Side-chain changes in a minibinder against an Actinoplanes anti-sigma factor

The starting design was an 86-residue minibinder that laid two helices against an anti-sigma regulatory factor (Ser/Thr protein kinase) from Actinoplanes. All structures and binding effects described here were predicted by computation, and none was measured.

Target sequence: MFVNRSDHCGFRPTQQDGRMTPVLLRQWTLDQVHELRTLRTGLREQLDDPELLEWMTVIATELCERMAVVATELATNALRHGRPPVVVRLLAEPSKLTLDVSDLDLVGEPAFDSRRPIGQGGLGLLLVRSFAAESGWYRSDHAKHIWASF

Starting binder sequence: SSERSSERLELLEQVIDDILETISEIKEELEEEEEEEEEDYEEEEEEIEMKLNIIEAYTDFLVPFANSDDEDIKEFAIIFFQKLLQ

Structure prediction before any mutation:
Amino acid sequence: MFVNRSDHCGFRPTQQDGRMTPVLLRQWTLDQVHELRTLRTGLREQLDDPELLEWMTVIATELCERMAVVATELATNALRHGRPPVVVRLLAEPSKLTLDVSDLDLVGEPAFDSRRPIGQGGLGLLLVRSFAAESGWYRSDHAKHIWASF
Amino acid sequence: SSERSSERLELLEQVIDDILETISEIKEELEEEEEEEEEDYEEEEEEIEMKLNIIEAYTDFLVPFANSDDEDIKEFAIIFFQKLLQ
């Protein structure tokens, strides 16, 4: 069952008691739109890693491309509406992968239920809700984070 | 559950429709840019580039479905790629 947690302000995916600490597999720092293809290519490289595939029980081909779409939507949202630099982190747990995308805009609140206006392209955060098993956002000391888990 | 297959099909339909609409928006924006040729189009070019990245990601997401074991999903993906080539 897919459950969206976008309404839980301040909820972090990695703060559950008794869970292993997520492993940071890779991080990208983006300032410009043309870096989005590099993000997608790098994400695919990380998800093709034999050690990760052995660690994860099953990674469907569809999952890799779903994550590439979500990474693009989250990074585009941060580049368009947030304050660069945009930092994309890929985090791993034995049965869960998380994309955490942050920017320096501490004021804005994402709205996962809202349709993006036609002139802004894509389904935006609505697609993130549909593609991810769980999603949400939180603020750290200096950044706003939007995250999606698979 | 039996709902999972229906949800995936509906999601594919939404993605396809959004891609086609986004392509139409880009074509309109490119036609406007040619007519005006103003120096302040830098923001519009960046927005077009963002839309192209979204289309690229969606298209790459659809490619594996052309080889799906689910015949309904495979058919939708093939129809989309046929429309994209027109």

The binder's second helix made most of the contacts. Its Met50, Ala57, Tyr58 and Phe61 lay along a partly hydrophobic surface including target Val33, Val69, Thr72 and Phe131, while its Glu47, Glu56 and Asp60 formed salt bridges with target arginines. The first helix reached target Glu62, Phe131 and the stretch from Ile118 to Leu123. Each variant was built from the best design so far and compared with it, and all mutations were in the binder.

The first variant was D18A/E25Q/F61Y. In the first helix, Asp18 had hydrogen-bonded to the backbone of target Gly122 and touched Leu123, while Glu25 had only grazed the target. In the second, Phe61 had rested against target Glu65, Arg66, Val69 and Phe131. Predicted binding was essentially unchanged, and the starting design was kept. Tyr61 retained the same neighbours, Gln25 made no lasting contact and Ala18 lost the hydrogen bond, which suggested that this bond was dispensable.

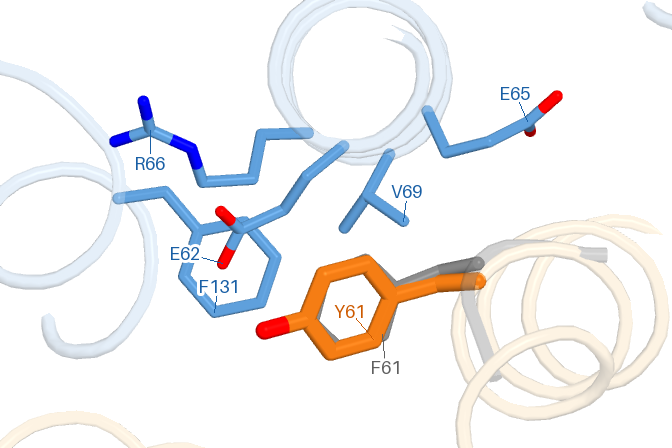
F61Y beside target Glu65, Arg66, Val69 and Phe131, with the old side chain in gray, the new one in orange and target residues in blue. Only one of the repeated predictions is pictured each time, with dashes for its possible hydrogen bonds; the text counts only contacts that most of the models share.

D18E lengthened the acidic side chain beside target Gly122 and Leu123 by one carbon. The mutation was predicted to be harmless but no improvement, and was not retained. Glu18 kept the backbone hydrogen bond and reached target Arg115 to form a salt bridge. Such pairs may add little when exposed, because water competes for both charges.

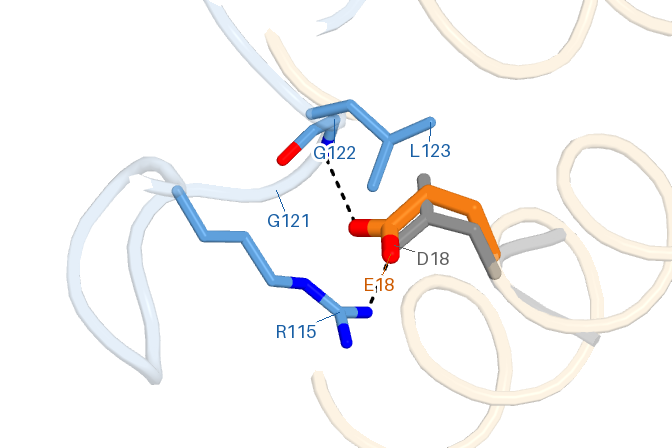
D18E with target Arg115, Gly121, Gly122 and Leu123.

A57Q put a longer, polar side chain in the middle of the second helix, where the methyl group of Ala57 had met target Val69 and Thr72. This variant was expected to be a much weaker binder. It could not be placed reliably on the target, probably because the helix lay too close there to accommodate glutamine.

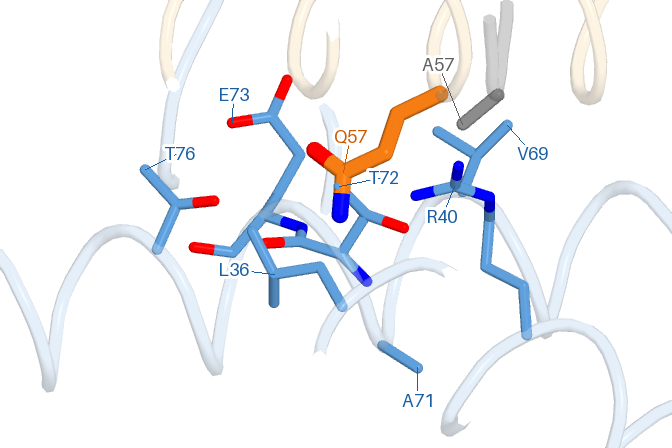
A57Q laid onto the earlier design's pose, near target Arg40, Val69, Thr72 and Glu73.

D18Q/I19T/I54L changed Asp18 at target Gly122 and Leu123, Ile19, which had no regular partner, and Ile54, which had touched target Gly122. Predicted affinity stayed about the same, so the starting design remained in place. Leu54 met target Thr72 and Glu73, and Gln18 kept only Leu123. Binder Glu25 gained a salt bridge to target Arg115, but binder Leu11 lost target Phe131. The gains and losses may have balanced.

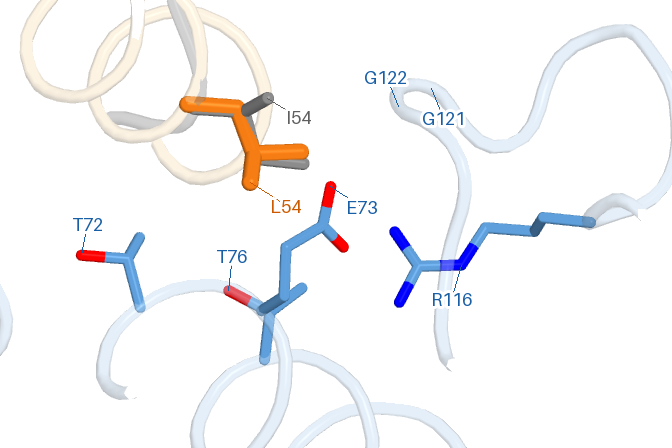
I54L among target Thr72, Glu73, Thr76 and Gly122.

A57L introduced a large hydrophobic side chain in place of the alanine facing target Val69 and Thr72. It scored far below the starting design, and no dependable binding arrangement emerged. Since polar glutamine and nonpolar leucine had fared alike, size was the likelier obstacle than polarity.

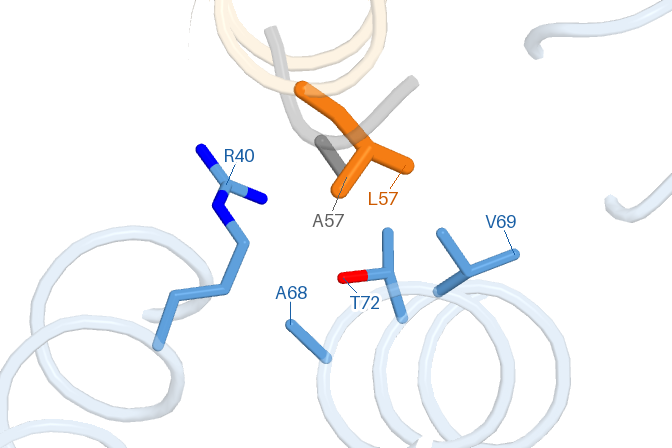
A57L with target Arg40, Ala68, Val69 and Thr72.

E47A removed the second-helix carboxylate that had formed a salt bridge with target Arg80. Predicted binding was reduced. Ala47 made no persistent contact, so the lost charge pair was the probable cost. Unlike the bridge added at position 18, this one appeared to help hold the binder.

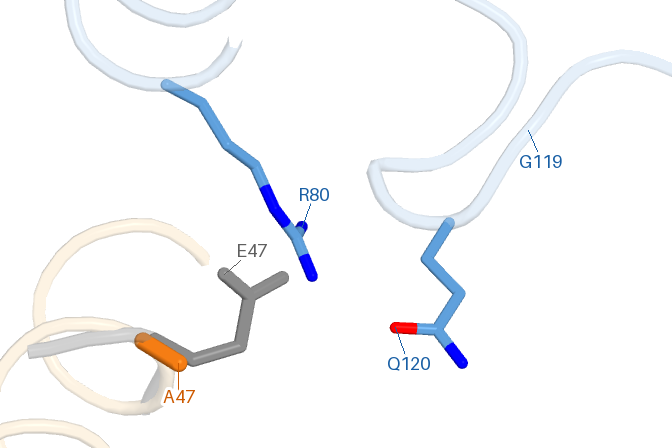
E47A near target Arg80, Gly119 and Gln120.

Y58F deleted the hydroxyl of Tyr58, a second-helix residue that had hydrogen-bonded to target Glu73 and the Leu123 backbone while touching Val69, Gly122 and Leu127. The mutation was predicted to be very harmful, and the position of the binder became uncertain. Phenylalanine could supply the ring but no hydrogen bond, which may have left target Glu73 covered and without a polar partner.

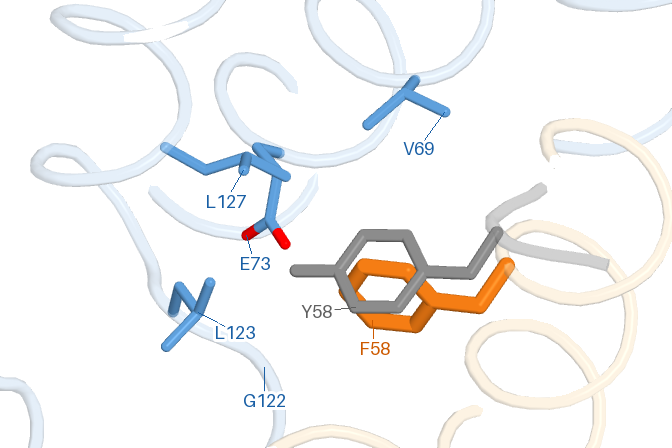
Y58F laid onto the earlier design's pose, beside target Val69, Glu73, Leu123 and Leu127.

Y58R replaced the same tyrosine, the partner of target Glu73, with a long, positively charged side chain. This variant was expected to be a stronger binder and became the best design so far, so Arg58 was carried forward. The arginine formed a salt bridge with Glu73 and lay against target Leu123 and Leu127, although binder Asp18 and Lys51 lost their contacts with target Gly122 and Gln120, respectively. Together with Y58F, this suggested that the site favored a hydrogen-bond donor, preferably a charged one, and did not require a ring.

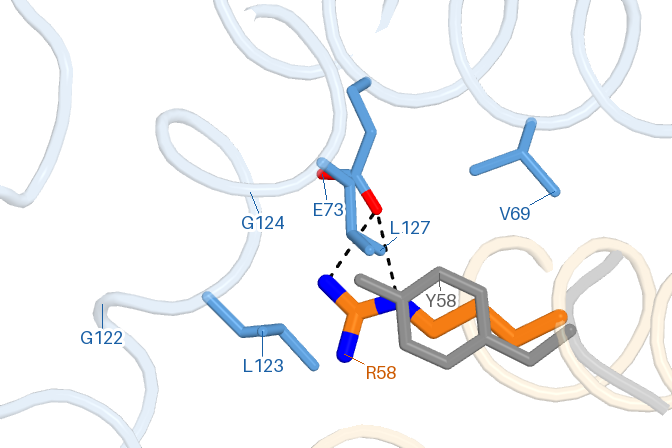
Y58R with target Val69, Glu73, Leu123 and Leu127.

D18L/E21P/N53V followed on the Arg58 design. There, Asp18 had touched target Leu123, Glu21 had brushed Gly119, and Asn53 had met Leu36 and hydrogen-bonded to Arg40. Predicted affinity was much lower. Leu18 extended its contacts to target Leu126 and Leu127, but Val53 lost the hydrogen bond and binder Arg58 lost target Leu123. Proline may also have distorted the first helix, since it lacks the backbone hydrogen that helical bonding uses. These effects could not be separated.

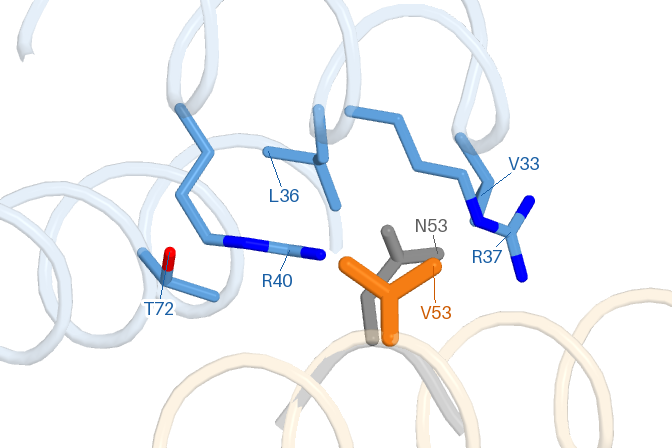
N53V among target Val33, Leu36, Arg37 and Arg40.

E21S/D60S/F61M altered the peripheral Glu21, the Asp60 that paired with target Arg44 while lying near the like-charged Glu65, and the Phe61 ring against target Val69 and Phe131. It scored far below the best design so far and yielded no trustworthy model of the complex. Losing the salt bridge or the flat aromatic surface could have been responsible, and any relief of charge repulsion apparently did not compensate.

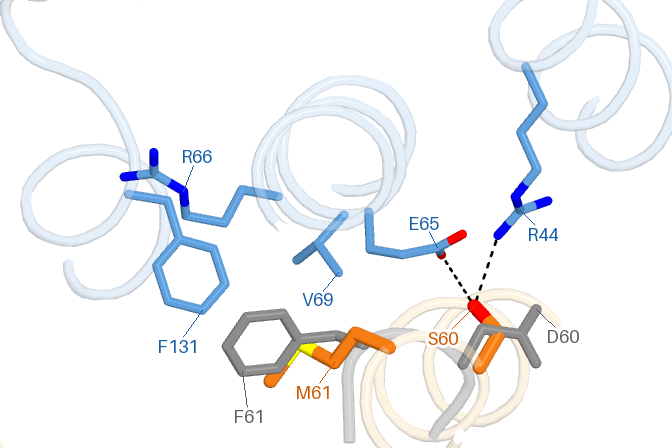
F61M and D60S with target Arg44, Glu65, Arg66, Val69 and Phe131.

L11E/V15I/F61L changed a pair of first-helix residues along with the ring over target Val69. Leu11 had contacted target Leu126 and Leu127, and Val15 had contacted Leu123 and Leu127. Predicted binding was sharply reduced, with no clear placement of the binder. A carboxylate would suit this leucine patch poorly, although the other mutations might also have contributed.

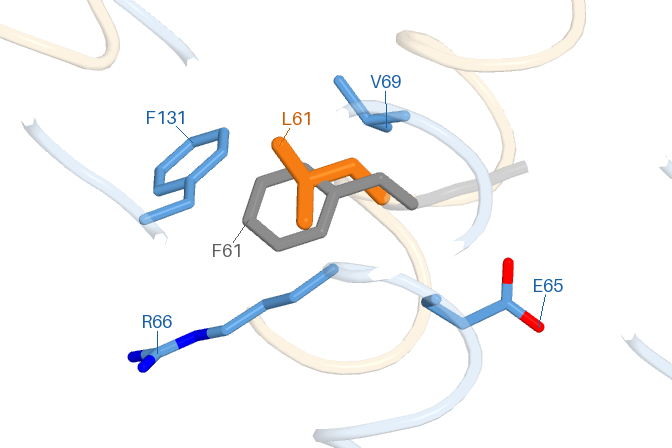
F61L beside target Glu65, Arg66, Val69 and Phe131.

A57E/F61W/F65I enlarged Ala57 and Phe61, both in contact with target Val69, and replaced binder Phe65, which by then only skimmed target Glu62. The combination was predicted to be highly harmful, and its binding geometry was unresolved. Glutamate fitted the pattern of crowding at position 57, so little could be concluded about tryptophan or isoleucine.

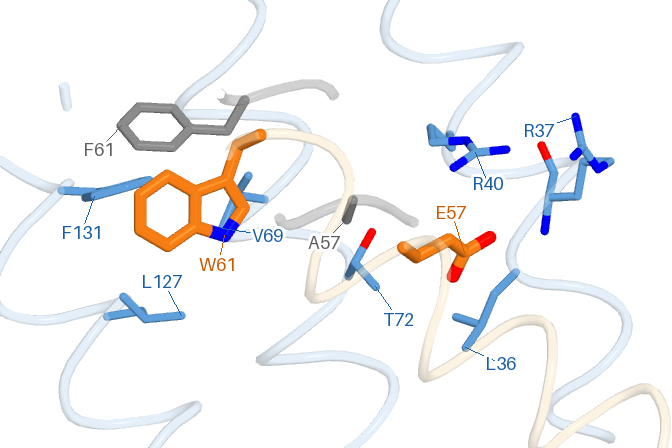
F61W and A57E with target Arg40, Val69, Thr72, Leu127 and Phe131.

F61Y was then made alone, adding a hydroxyl to the ring that lay against target Glu65, Arg66, Val69 and Phe131. Predicted affinity was about level with the best design so far, which was kept. Tyr61 touched the same residues, suggesting that the ring provided the contact and the hydroxyl was merely tolerated.

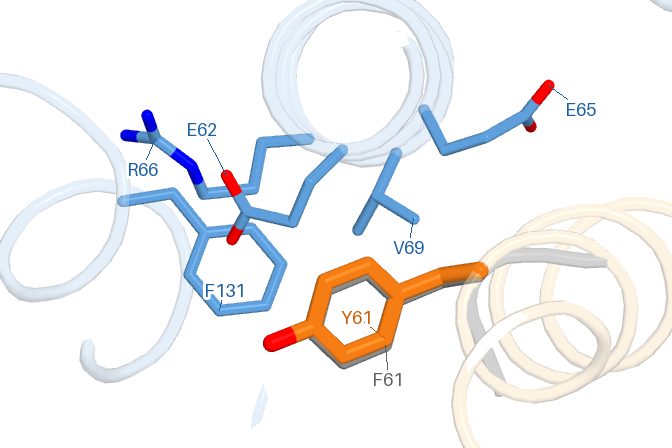
F61Y with target Glu62, Glu65, Arg66, Val69 and Phe131.

D18E/A57L/F65L changed Asp18 at target Leu123, Ala57 at Val69 and Thr72, and Phe65 at the fringe near Glu62. The variant was expected to be a far weaker binder and could not be positioned with confidence. In the starting design, D18E alone had been neutral and A57L alone severely harmful in the predictions, making Leu57 the likeliest cause.

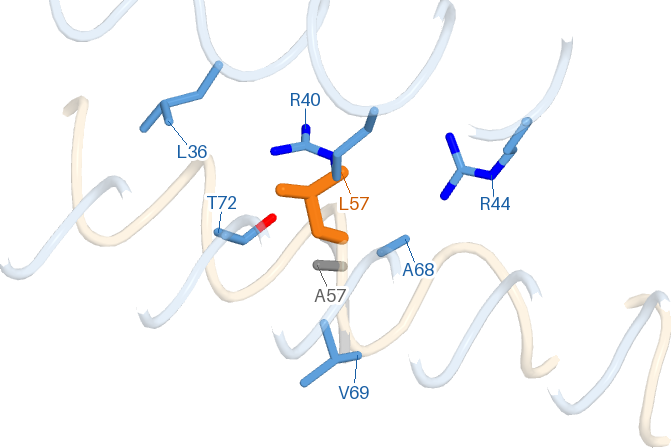
A57L laid onto the earlier design's pose, near target Arg40, Ala68, Val69 and Thr72.

E49T/I54T/F61H lay entirely in the second helix. Glu49 had touched target Val33 and His34, Ile54 now sat against Thr76, and Phe61 had covered Val69. Predicted binding was greatly reduced, and the model gave no reliable new contacts. Positions 54 and 61 both became more polar, and threonine favors helices only weakly, so poorer packing and a less stable helix were both plausible.

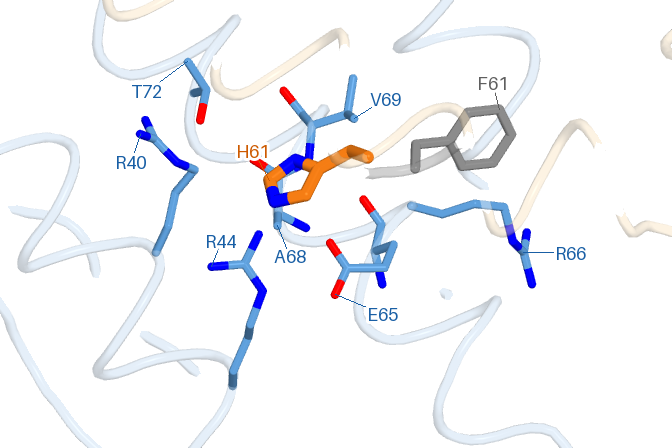
F61H laid onto the earlier design's pose, beside target Glu65, Arg66, Val69 and Thr72.

E21F/I54A/F61V placed a ring at Glu21, which had hardly reached target Gly119, and shortened Ile54 and Phe61, the partners of target Thr76 and Val69. It scored far below the best design so far, without a credible bound structure. Trimming both hydrophobic side chains probably removed useful buried surface, though no mutation was isolated.

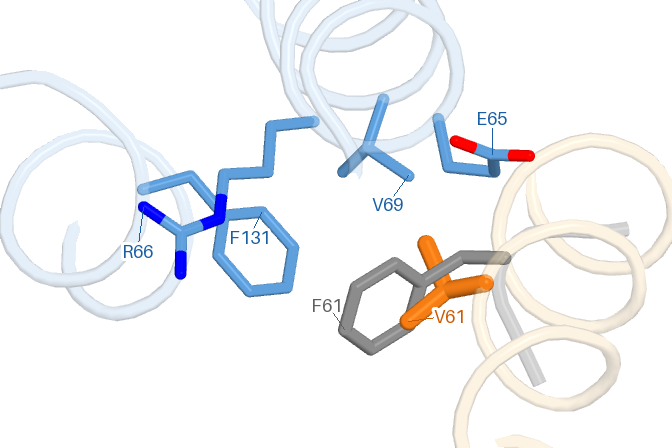
F61V with target Glu65, Arg66, Val69 and Phe131.

E25L/M50F/F61Y changed Glu25, which had no stable partner, Met50, which had lain among target Val33, Thr76, Leu79 and Arg80, and Phe61 over Val69 and its neighbours. Predicted affinity was higher, and all three mutations were carried forward. Phe50 met target Val33, Leu79 and Arg80, Tyr61 retained only Val69, and Leu25 stayed clear of the target. Binder Glu46 also lost target Val33. Because F61Y alone had been neutral, a better fit of the rigid Phe50 ring was a reasonable guess, but it was never tested alone and the contacts did not explain the gain.

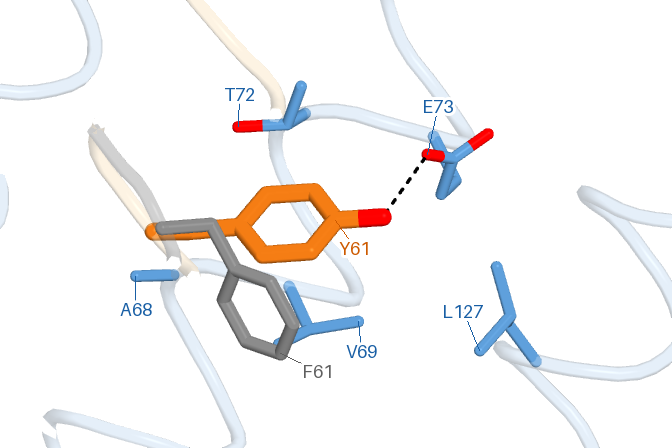
F61Y with the old binder laid onto the new pose, near target Ala68, Val69, Thr72, Glu73 and Leu127.

This design, carrying E25L/M50F/Y58R/F61Y, was the best overall. Its interface was modelled with confidence, and it was expected to be a stronger binder than the starting design.

Final binder sequence: SSERSSERLELLEQVIDDILETISLIKEELEEEEEEEEEDYEEEEEEIEFKLNIIEARTDYLVPFANSDDEDIKEFAIIFFQKLLQ

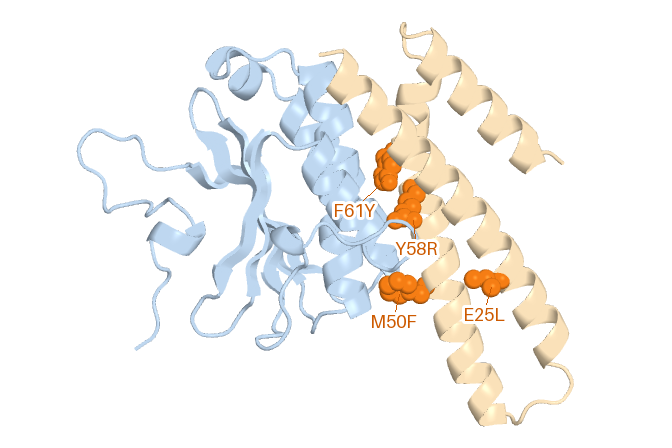
The whole final complex, with the target in pale blue, the binder in pale orange and side chains that differ from the start as orange spheres.

The predictions favored a binder whose second helix sat close to the target and carried most of the interface. The clearest preferences were a small residue, alanine, at position 57 against target Thr72, and a polar partner for target Glu73 at position 58, where arginine outperformed tyrosine. Around these lay hydrophobic side chains: phenylalanine at 50 against target Val33 and Leu79, isoleucine at 54 near Thr76, with leucine apparently tolerated, and phenylalanine or tyrosine at 61 over Val69. Binder Leu11 and Val15 covered the target's leucine patch around Leu127, whereas position 18 accepted several side chains.

Acidic residues suited the target's arginines. Binder Glu56 and Asp60 paired with target Arg37 and Arg44 in the final model, and Glu47 was worth keeping, although its bridge to Arg80 was not among the final contacts. The predictions argued most directly against bulk at position 57, a purely nonpolar ring at 58 and loss of the acid at 47. Other residues at 61, smaller ones at 54, a charge at 11 and proline in the first helix were also disfavored, but only on the weaker evidence of combined mutations.